# Swaps in a nanobody against a nematode RGS domain-containing protein

Target, an RGS domain-containing protein from Nematoda: MAIICCCPSRTTTHEKPKKVTFELVLKWGVSFEELLNHETGRRAFTAFLKSEYSDENILFWIACEEIKRERNSEKVEEKARIIYEDFVSILSSKEVSLDATVREKINENMKSPTSETFNIAQKQIYTLMQRDSYPRFIVSPIYRELRDSFGVIEEVVNM

Starting nanobody, numbered sequentially along the chain: DVQLVESGGGLVQPGGSLRLSCAASGRTDILGTMGWFRQAPGKEREFIGAIIIAIDYPYYALSEKGRFTISRDNSKNTLYLQMNSLRPEDTAVYYCAARPLGESPKGTFQYWGQGTLVTVSS

Here is the predicted structure of the unmutated complex.
Amino acid sequence: MAIICCCPSRTTTHEKPKKVTFELVLKWGVSFEELLNHETGRRAFTAFLKSEYSDENILFWIACEEIKRERNSEKVEEKARIIYEDFVSILSSKEVSLDATVREKINENMKSPTSETFNIAQKQIYTLMQRDSYPRFIVSPIYRELRDSFGVIEEVVNM
Amino acid sequence: DVQLVESGGGLVQPGGSLRLSCAASGRTDILGTMGWFRQAPGKEREFIGAIIIAIDYPYYALSEKGRFTISRDNSKNTLYLQMNSLRPEDTAVYYCAARPLGESPKGTFQYWGQGTLVTVSS
Repeated sequence: MAIICCCPSRTTTHEKPKKVTFELVLKWGVSFEELLNHETGRRAFTAFLKSEYSDENILFWIACEEIKRERNSEKVEEKARIIYEDFVSILSSKEVSLDATVREKINENMKSPTSETFNIAQKQIYTLMQRDSYPRFIVSPIYRELRDSFGVIEEVVNM
Repeated sequence: DVQLVESGGGLVQPGGSLRLSCAASGRTDILGTMGWFRQAPGKEREFIGAIIIAIDYPYYALSEKGRFTISRDNSKNTLYLQMNSLRPEDTAVYYCAARPLGESPKGTFQYWGQGTLVTVSS
């Protein structure tokens, strides 16, 4: 029946993570948005992408979420430069795949970056993950283990 | 195959602490979840909690009141159970268990250690 309370952990969001339940894990299998809106969901998707040697996309997406919440303009500029160097620069080992026009707009906006500098790129990468990686995640051993673990708890506790 | 060996059990006074270890060996690369169970004399085996290996996510039985913490050292394939504020009713044989990633029927732990006795008594 009742499932163990998850220890709170700091996430890339402002909110405390919702308790992980079997119902919530099932939602992650039908909604990419729900998967990425929970810290545990992001950890699972990241672990899956690491197993495919392609976690740059989720890391970029998370960094873009973090800069949106930054209120200090000097820190916004600093984070934007880090995001660019880590994920947008063609010299980066973690470069994400962006359309040429999106990359050109980012290059222009780096003259005076804001918390919104990467919004278009972030949407492009979100769509890429949703169409490509996400379908493989929901049939992956990692997602199945999540589902089975929370089902296990209910059965074991009732013993 | 997978072998699990618990250690760290023993006699401890009420209010004390104890850390159990479970060393996993063999085909540990196939494991998805490792966990802890206990069985007090004359009682049914009781789930304590487990950790989902790929995401390092510990979770606990509802009855757990926060005195126990599960962790894992990935480099050594070792699972830990830190037990604090121990009480006489915590006296039991503690078992380490594991299940393969994504292949077990819902809730089934397939690999079991031999158990380690924890006695909480003055």

All structures and changes in binding here come from computation, and none has been measured.

## p.Lys106Ser

How is p.Lys106Ser expected to bind compared with its parent, the starting nanobody?

Probably about as well. Lys106, in the binder's CDR3 loop, rests against the target's Gly151, whereas the shorter serine only grazes target Glu155. Binder Arg99 meanwhile gains a hydrogen bond to target Ser149. The lysine's contact appears either minor or easily offset. The parent, meaning the best design so far, stays as it is.

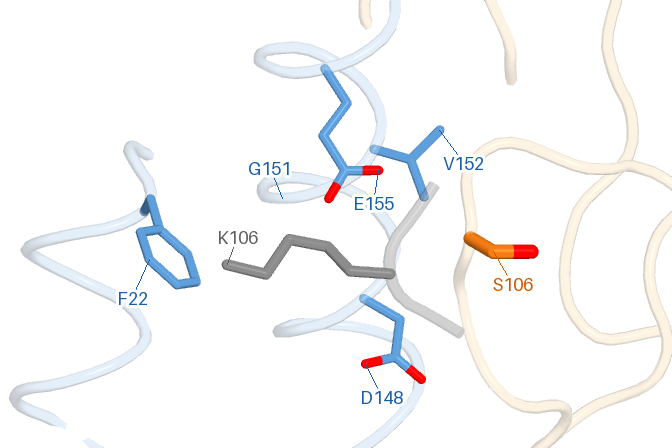
The p.Lys106Ser swap near target Gly151, Val152 and Glu155, with the old side chain in gray, the new one in orange and target residues in blue. Here and below, any dashes link polar atoms that lie close in one sampled model; the text counts only contacts that most of the models share.

## p.Thr33Tyr

Does p.Thr33Tyr bring about stronger predicted binding than the parent's?

No, predicted binding weakens sharply. Thr33, in CDR1, forms a hydrogen bond with the target's Glu145. With tyrosine there, the nanobody cannot be placed reliably on the target. Tyrosine also has a hydroxyl, but carries it at the end of a large ring that may not fit here. The swap is dropped.

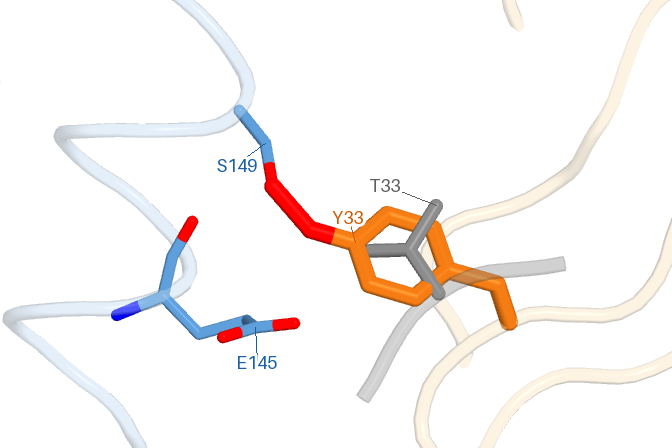
The p.Thr33Tyr swap beside target Glu145 and Ser149.

## p.Lys106Tyr

Does the p.Lys106Tyr candidate represent an improvement in modelled binding?

No, it is a predicted regression. The parent's Lys106 lies against target Gly151, but this candidate yields no dependable arrangement to compare. Since serine is tolerated at this CDR3 position, the rigid bulk of tyrosine is a likelier cause than the missing positive charge. Lysine stays.

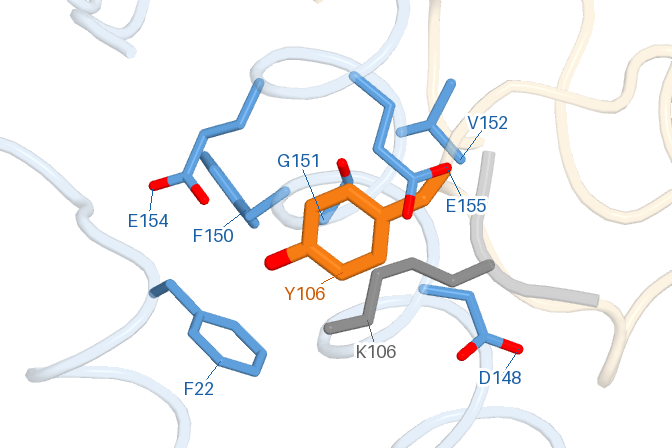
The p.Lys106Tyr candidate laid onto the parent's pose, near target Asp148, Gly151, Val152 and Glu155.

## p.Ile55Ala

It may be a basic question, but what does p.Ile55Ala do to predicted affinity?

It leaves it about where it was. Ile55, in CDR2, sits against the target's Arg43 and Ala44. Alanine only brushes these and target Thr40 and Leu146.

The nanobody also shifts: its Ala54 meets target Ile142, its Asp56 forms a salt bridge with target Arg43, and its Tyr57 hydrogen-bonds to the backbone of target Val20. These gains may make up for the lost hydrophobic packing. The parent keeps its isoleucine.

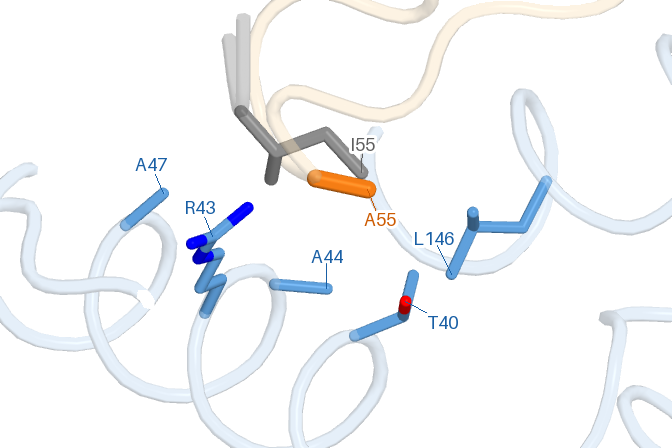
The p.Ile55Ala swap among target Thr40, Arg43, Ala44 and Leu146.

## p.Gly32Ala

What is the net effect on binding when the parent takes on p.Gly32Ala?

A predicted gain. Gly32, in CDR1, hardly reaches the target's Glu145, while alanine packs against it. The binder settles differently, with its Arg99 also pressing on that glutamate and its Gly102 giving up a backbone hydrogen bond to target Arg144.

Although glutamate has a charged tip, its carbon stem offers a surface for a methyl group. Alanine may also steady the loop, since it allows fewer backbone shapes than glycine. This candidate becomes the parent.

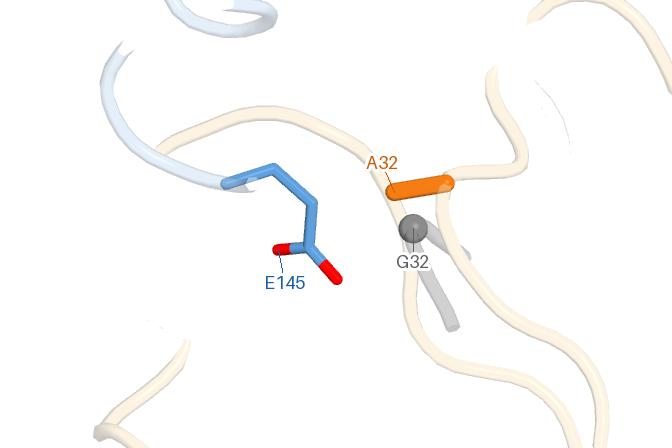
The p.Gly32Ala swap next to target Glu145.

## p.Asp56Gln

Is p.Asp56Gln expected to raise binding?

It isn't; computed binding falls. At this CDR2 position, aspartate and glutamine alike make only glancing contact with the target's Arg43. As the binder moves, its Tyr57 gains a hydrogen bond to the backbone of target Val20, and its Tyr59 bonds to target Ser149 and leans on Phe150. Binder Ile55, however, comes away from target Leu146.

The contacts do not clearly explain the result, though removing a negative charge near an arginine could contribute. Aspartate is retained.

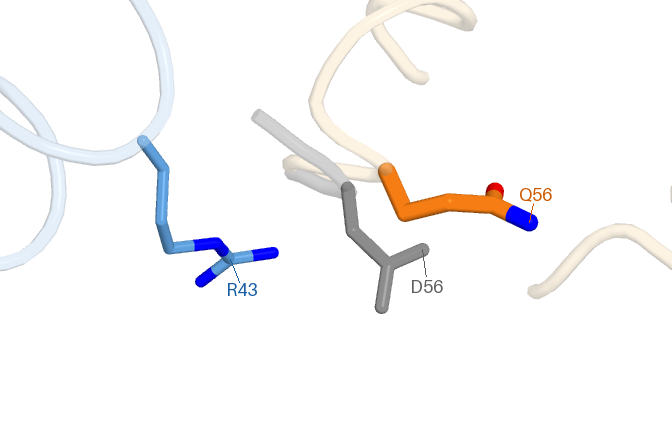
The p.Asp56Gln swap beside target Arg43.

## p.Ile52Val

What is the expected binding outcome of p.Ile52Val relative to the parent?

Binding is likely improved. Ile52, in CDR2, lies against the target's Ser149 and Phe150. Valine, one carbon smaller, lightly touches these along with target Glu145 and Leu146.

In the shifted complex, binder Tyr57 hydrogen-bonds to the backbone of target Val20, and binder Tyr59 to target Ser149. Binder Arg99 trades its packing against target Glu145 for a salt bridge with Asp148. A smaller side chain plausibly lets its neighbours seat better. Val52 is carried forward alongside Ala32.

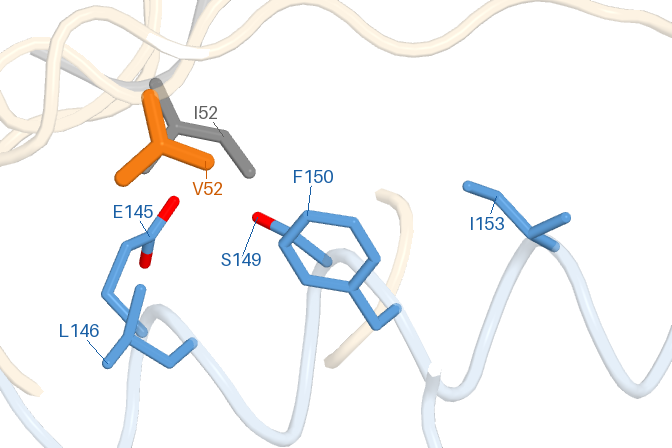
The p.Ile52Val swap with target Glu145, Leu146, Ser149 and Phe150.

## p.Gly107Leu

Does p.Gly107Leu lead to tighter modelled binding than the parent achieves?

No, modelled binding is much weaker. Gly107, in CDR3, just skims the target's Val152, and leucine makes a fuller hydrophobic contact with it. Elsewhere, though, binder Arg99 loses its salt bridge to target Asp148, binder Leu101 leaves target Ile142, and binder Lys106 leaves target Val152. The loop may need glycine's flexibility or small size to hold those contacts. The parent is unchanged.

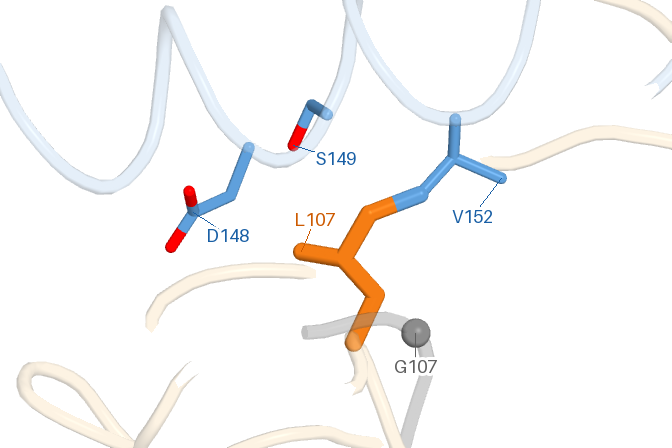
The p.Gly107Leu swap near target Asp148, Ser149 and Val152.

## p.Thr33Val and p.Arg99Pro

Is the candidate combining p.Thr33Val and p.Arg99Pro an improvement in binding?

Yes, a predicted improvement. In CDR1, Thr33's hydrogen bond to target Glu145 gives way to valine packing against target Ser149 and Ile153. In CDR3, Arg99's salt bridges to target Glu145 and Asp148 give way to proline resting on target Val152.

The nanobody repositions, bringing its framework residues Phe37 and Phe47 onto target Val156 and its Ala50 onto target Ile153. Binder Ile55 stops packing against target Arg43, and binder Tyr59 loses its hold on target Ser149.

Covering this hydrophobic stretch of helix seems to be worth more than the polar contacts surrendered. Neither swap can be credited alone, and both enter the parent.

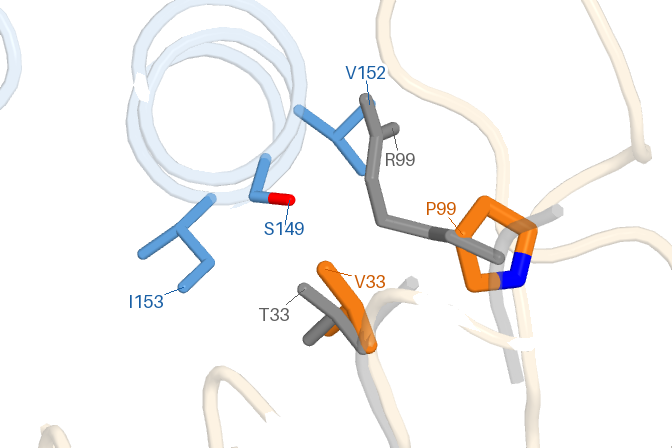
The p.Thr33Val and p.Arg99Pro swaps by target Ser149, Val152 and Ile153, with the old binder laid onto the new pose.

## p.Val33Lys and p.Pro105Tyr

Put simply, what do p.Val33Lys and p.Pro105Tyr together do to affinity?

They greatly reduce predicted affinity. The parent's Val33 nestles against target Ser149 and Ile153, while its Pro105, in CDR3, has no consistent partner. The candidate gives no trustworthy model of the complex. Lysine may be too long and polar for a site beside isoleucine, or losing proline may alter the loop, and these effects cannot be separated. Neither swap is kept.

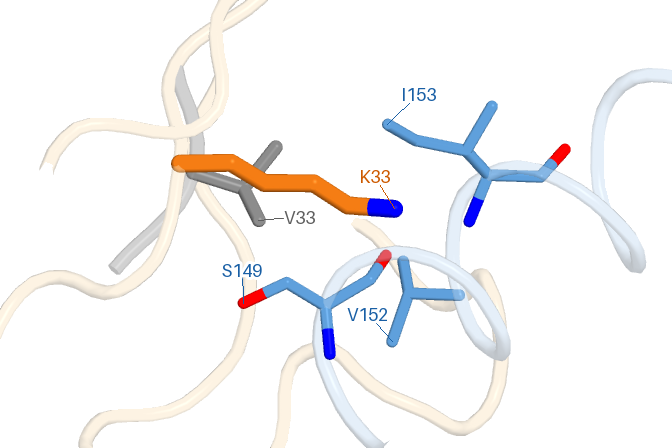
The p.Val33Lys swap near target Ser149, Val152 and Ile153, with the candidate laid onto the parent's pose.

## p.Tyr57Phe and p.Tyr59Phe

On balance, how does binding change when the parent receives p.Tyr57Phe and p.Tyr59Phe?

A large net loss is computed. In CDR2, Tyr57 packs against target Val20 and Phe150 and hydrogen-bonds to the Val20 backbone, while Tyr59 lies on target Lys19, Ile153 and Val157. With both changed, the binder's position becomes uncertain.

Phenylalanine keeps the ring and lacks only the hydroxyl, so at least one hydroxyl appears important. Tyr57's bond is a reasonable suspect, but the paired swaps cannot establish that. Both tyrosines stay.

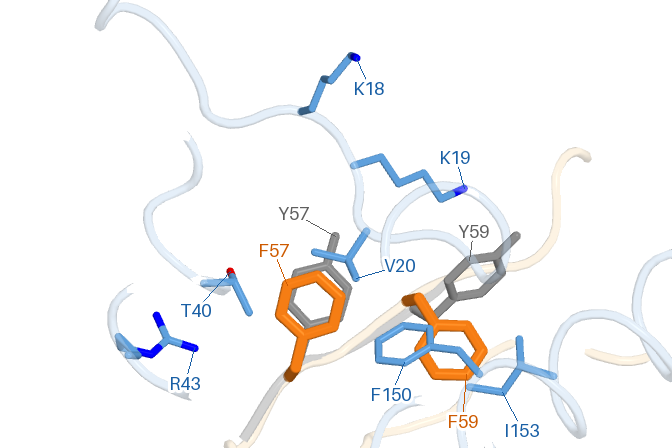
The p.Tyr57Phe and p.Tyr59Phe candidate laid onto the parent's pose, with target Lys19, Val20, Phe150 and Ile153.

## p.Ala54Val

Does p.Ala54Val raise predicted binding?

It does. Ala54, in CDR2, makes only faint contact with the target's Glu145. Valine reaches far enough to pack against both Glu145 and neighbouring Leu146. Its branched side chain probably fills spare room along the target helix, adding hydrophobic contact without disturbing the rest of the interface. Val54 joins the parent.

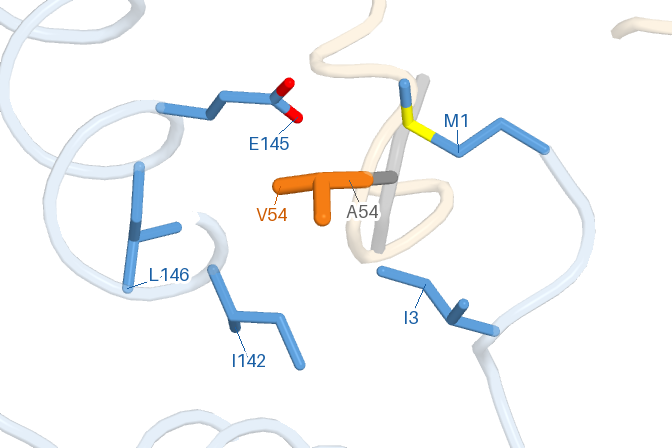
The p.Ala54Val swap beside target Ile142, Glu145 and Leu146.

## p.Val52Tyr

How is binding expected to fare with p.Val52Tyr, relative to the parent?

It is likely to be severely impaired. Binder Val52 now fits against target Ser149 and Phe150, and with tyrosine in its place no convincing bound arrangement emerges. Given that valine also outperforms isoleucine here, space at this CDR2 position appears too tight for an aromatic ring. Valine remains.

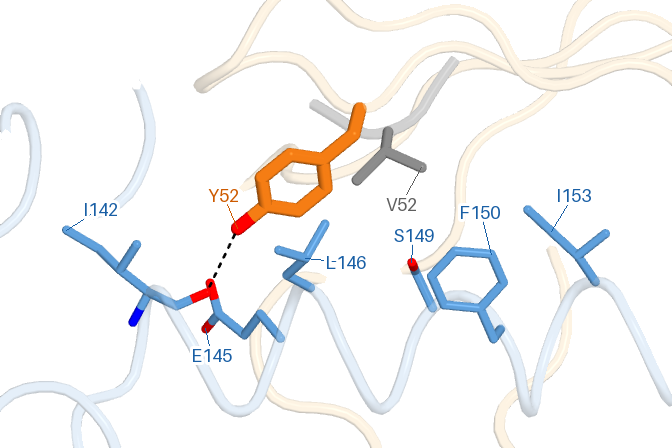
The p.Val52Tyr swap among target Leu146, Ser149, Phe150 and Ile153.

## p.Tyr57Val

Does stronger computed binding result from p.Tyr57Val?

No, computed binding drops steeply. Binder Tyr57 spans target Val20, in a loop, and Phe150, in a helix, and hydrogen-bonds to the Val20 backbone. Valine keeps none of this and merely grazes target Arg43. A hydrophobic side chain alone seems insufficient at a site that calls for tyrosine's reach and perhaps its hydroxyl. The swap is set aside.

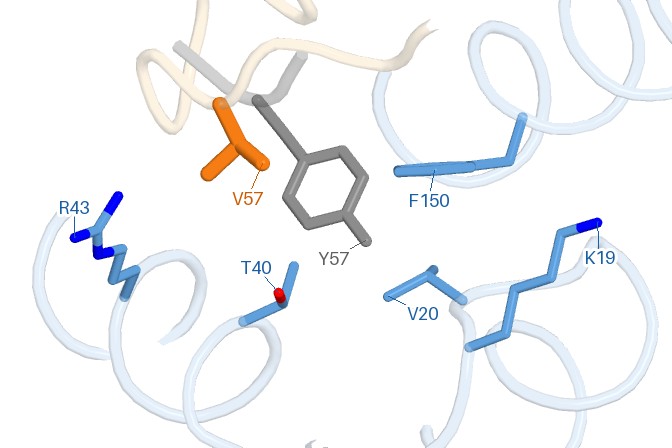
The p.Tyr57Val swap with target Val20, Arg43 and Phe150.

## p.Val33Lys and p.Tyr59Ile

Does pairing p.Val33Lys with p.Tyr59Ile improve on the parent's binding?

No, the prediction is a major regression. Binder Lys33 still packs against target Ile153, and forms a hydrogen bond to target Ser149 in place of valine's packing. Binder Ile59 keeps target Ile153 and gains Phe150, but lacks tyrosine's contacts with target Lys19 and Val157.

The nanobody shifts and its Phe47 gains target Ile153. However, binder Phe37 parts from target Val156, binder Val54 parts from target Leu146, and binder Tyr60 loses its backbone hydrogen bond to target Lys19. Both candidates containing Lys33 fare badly, which casts suspicion on it without isolating its effect. The parent stands.

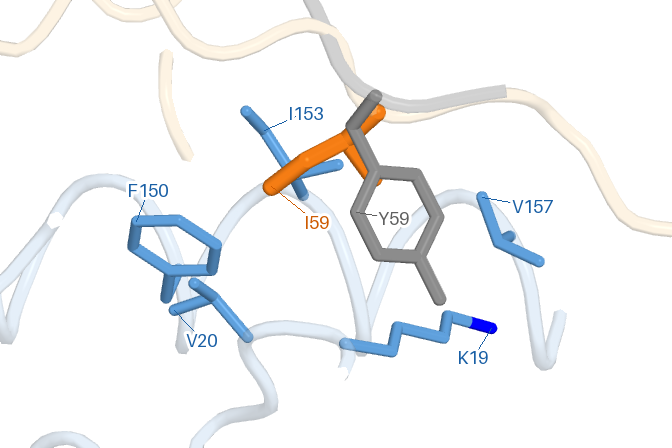
The p.Tyr59Ile swap near target Lys19, Phe150, Ile153 and Val157.

## p.Pro105Gly

In plain terms, what does p.Pro105Gly do to affinity?

It leaves predicted affinity essentially alone. In the current parent, Pro105 of CDR3 brushes target Gly151, Val152 and Glu155, whereas glycine makes no lasting contact. Neither those light touches nor proline's rigidity seems to contribute much. Proline is kept.

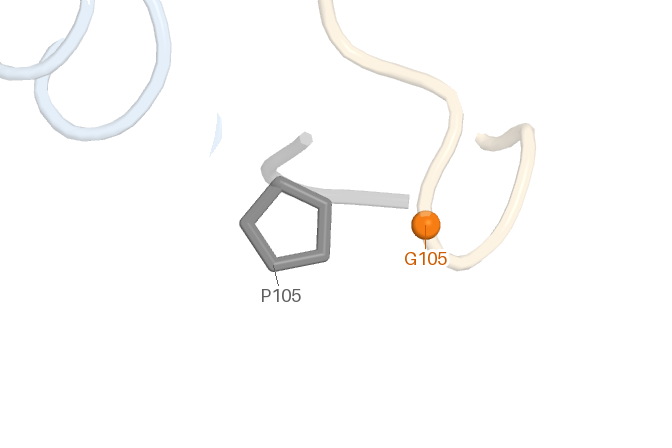
The p.Pro105Gly swap, with the old binder laid onto the new pose and no target residue close enough to draw.

## What does this target want from a binder?

The best design carries p.Gly32Ala, p.Thr33Val, p.Ile52Val, p.Ala54Val and p.Arg99Pro. It is predicted to bind far better than the starting nanobody, and its interface is modelled with confidence.

Its sequence: DVQLVESGGGLVQPGGSLRLSCAASGRTDILAVMGWFRQAPGKEREFIGAIVIVIDYPYYALSEKGRFTISRDNSKNTLYLQMNSLRPEDTAVYYCAAPPLGESPKGTFQYWGQGTLVTVSS

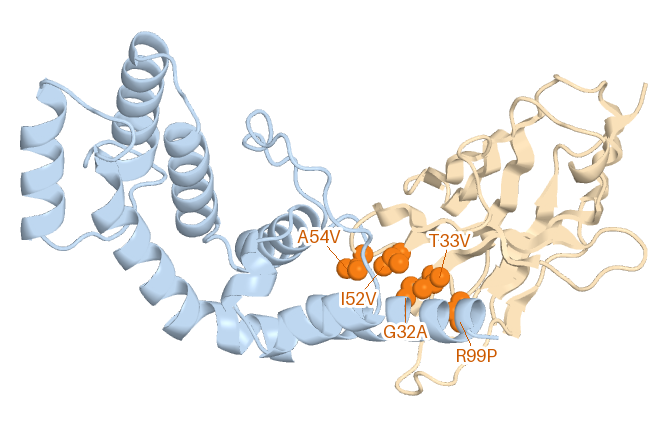
The whole final complex, with the target in pale blue, the binder in pale orange and side chains that differ from the start as orange spheres.

The predictions favor compact, nonpolar side chains along the target's helical stretch from Glu145 to Val157. Binder Val54 covers target Glu145 and Leu146, binder Val52 covers target Ser149 and Phe150, and binder Val33 and Ala50 meet target Ile153. Binder Pro99, favored together with Val33, rests on target Val152. Alanine is also preferred to glycine at binder position 32, although it is not a main contact in the final complex.

Aromatic residues complete this surface. Binder Phe37, Phe47 and Phe109 gather around target Val156, while binder Tyr57 and Tyr59 link the helical stretch to the target's loop at Lys19 and Val20 and are best left as tyrosines. Backbone hydrogen bonds join binder Tyr57 to target Val20, binder Tyr60 to target Lys19, and binder Ile55 to target Arg43.

The predictions disfavor tyrosine at binder positions 33, 52 and 106, leucine at 107, glutamine at 56, valine at 57, and removing both hydroxyls at 57 and 59. Lysine at 33 is suspect too. Smaller residues at 55, 105 and 106 are tolerated in the parents tested but bring no gain. Overall, modelled binding benefits from modest adjustments in size that improve hydrophobic fit while keeping the CDR2 tyrosines in place.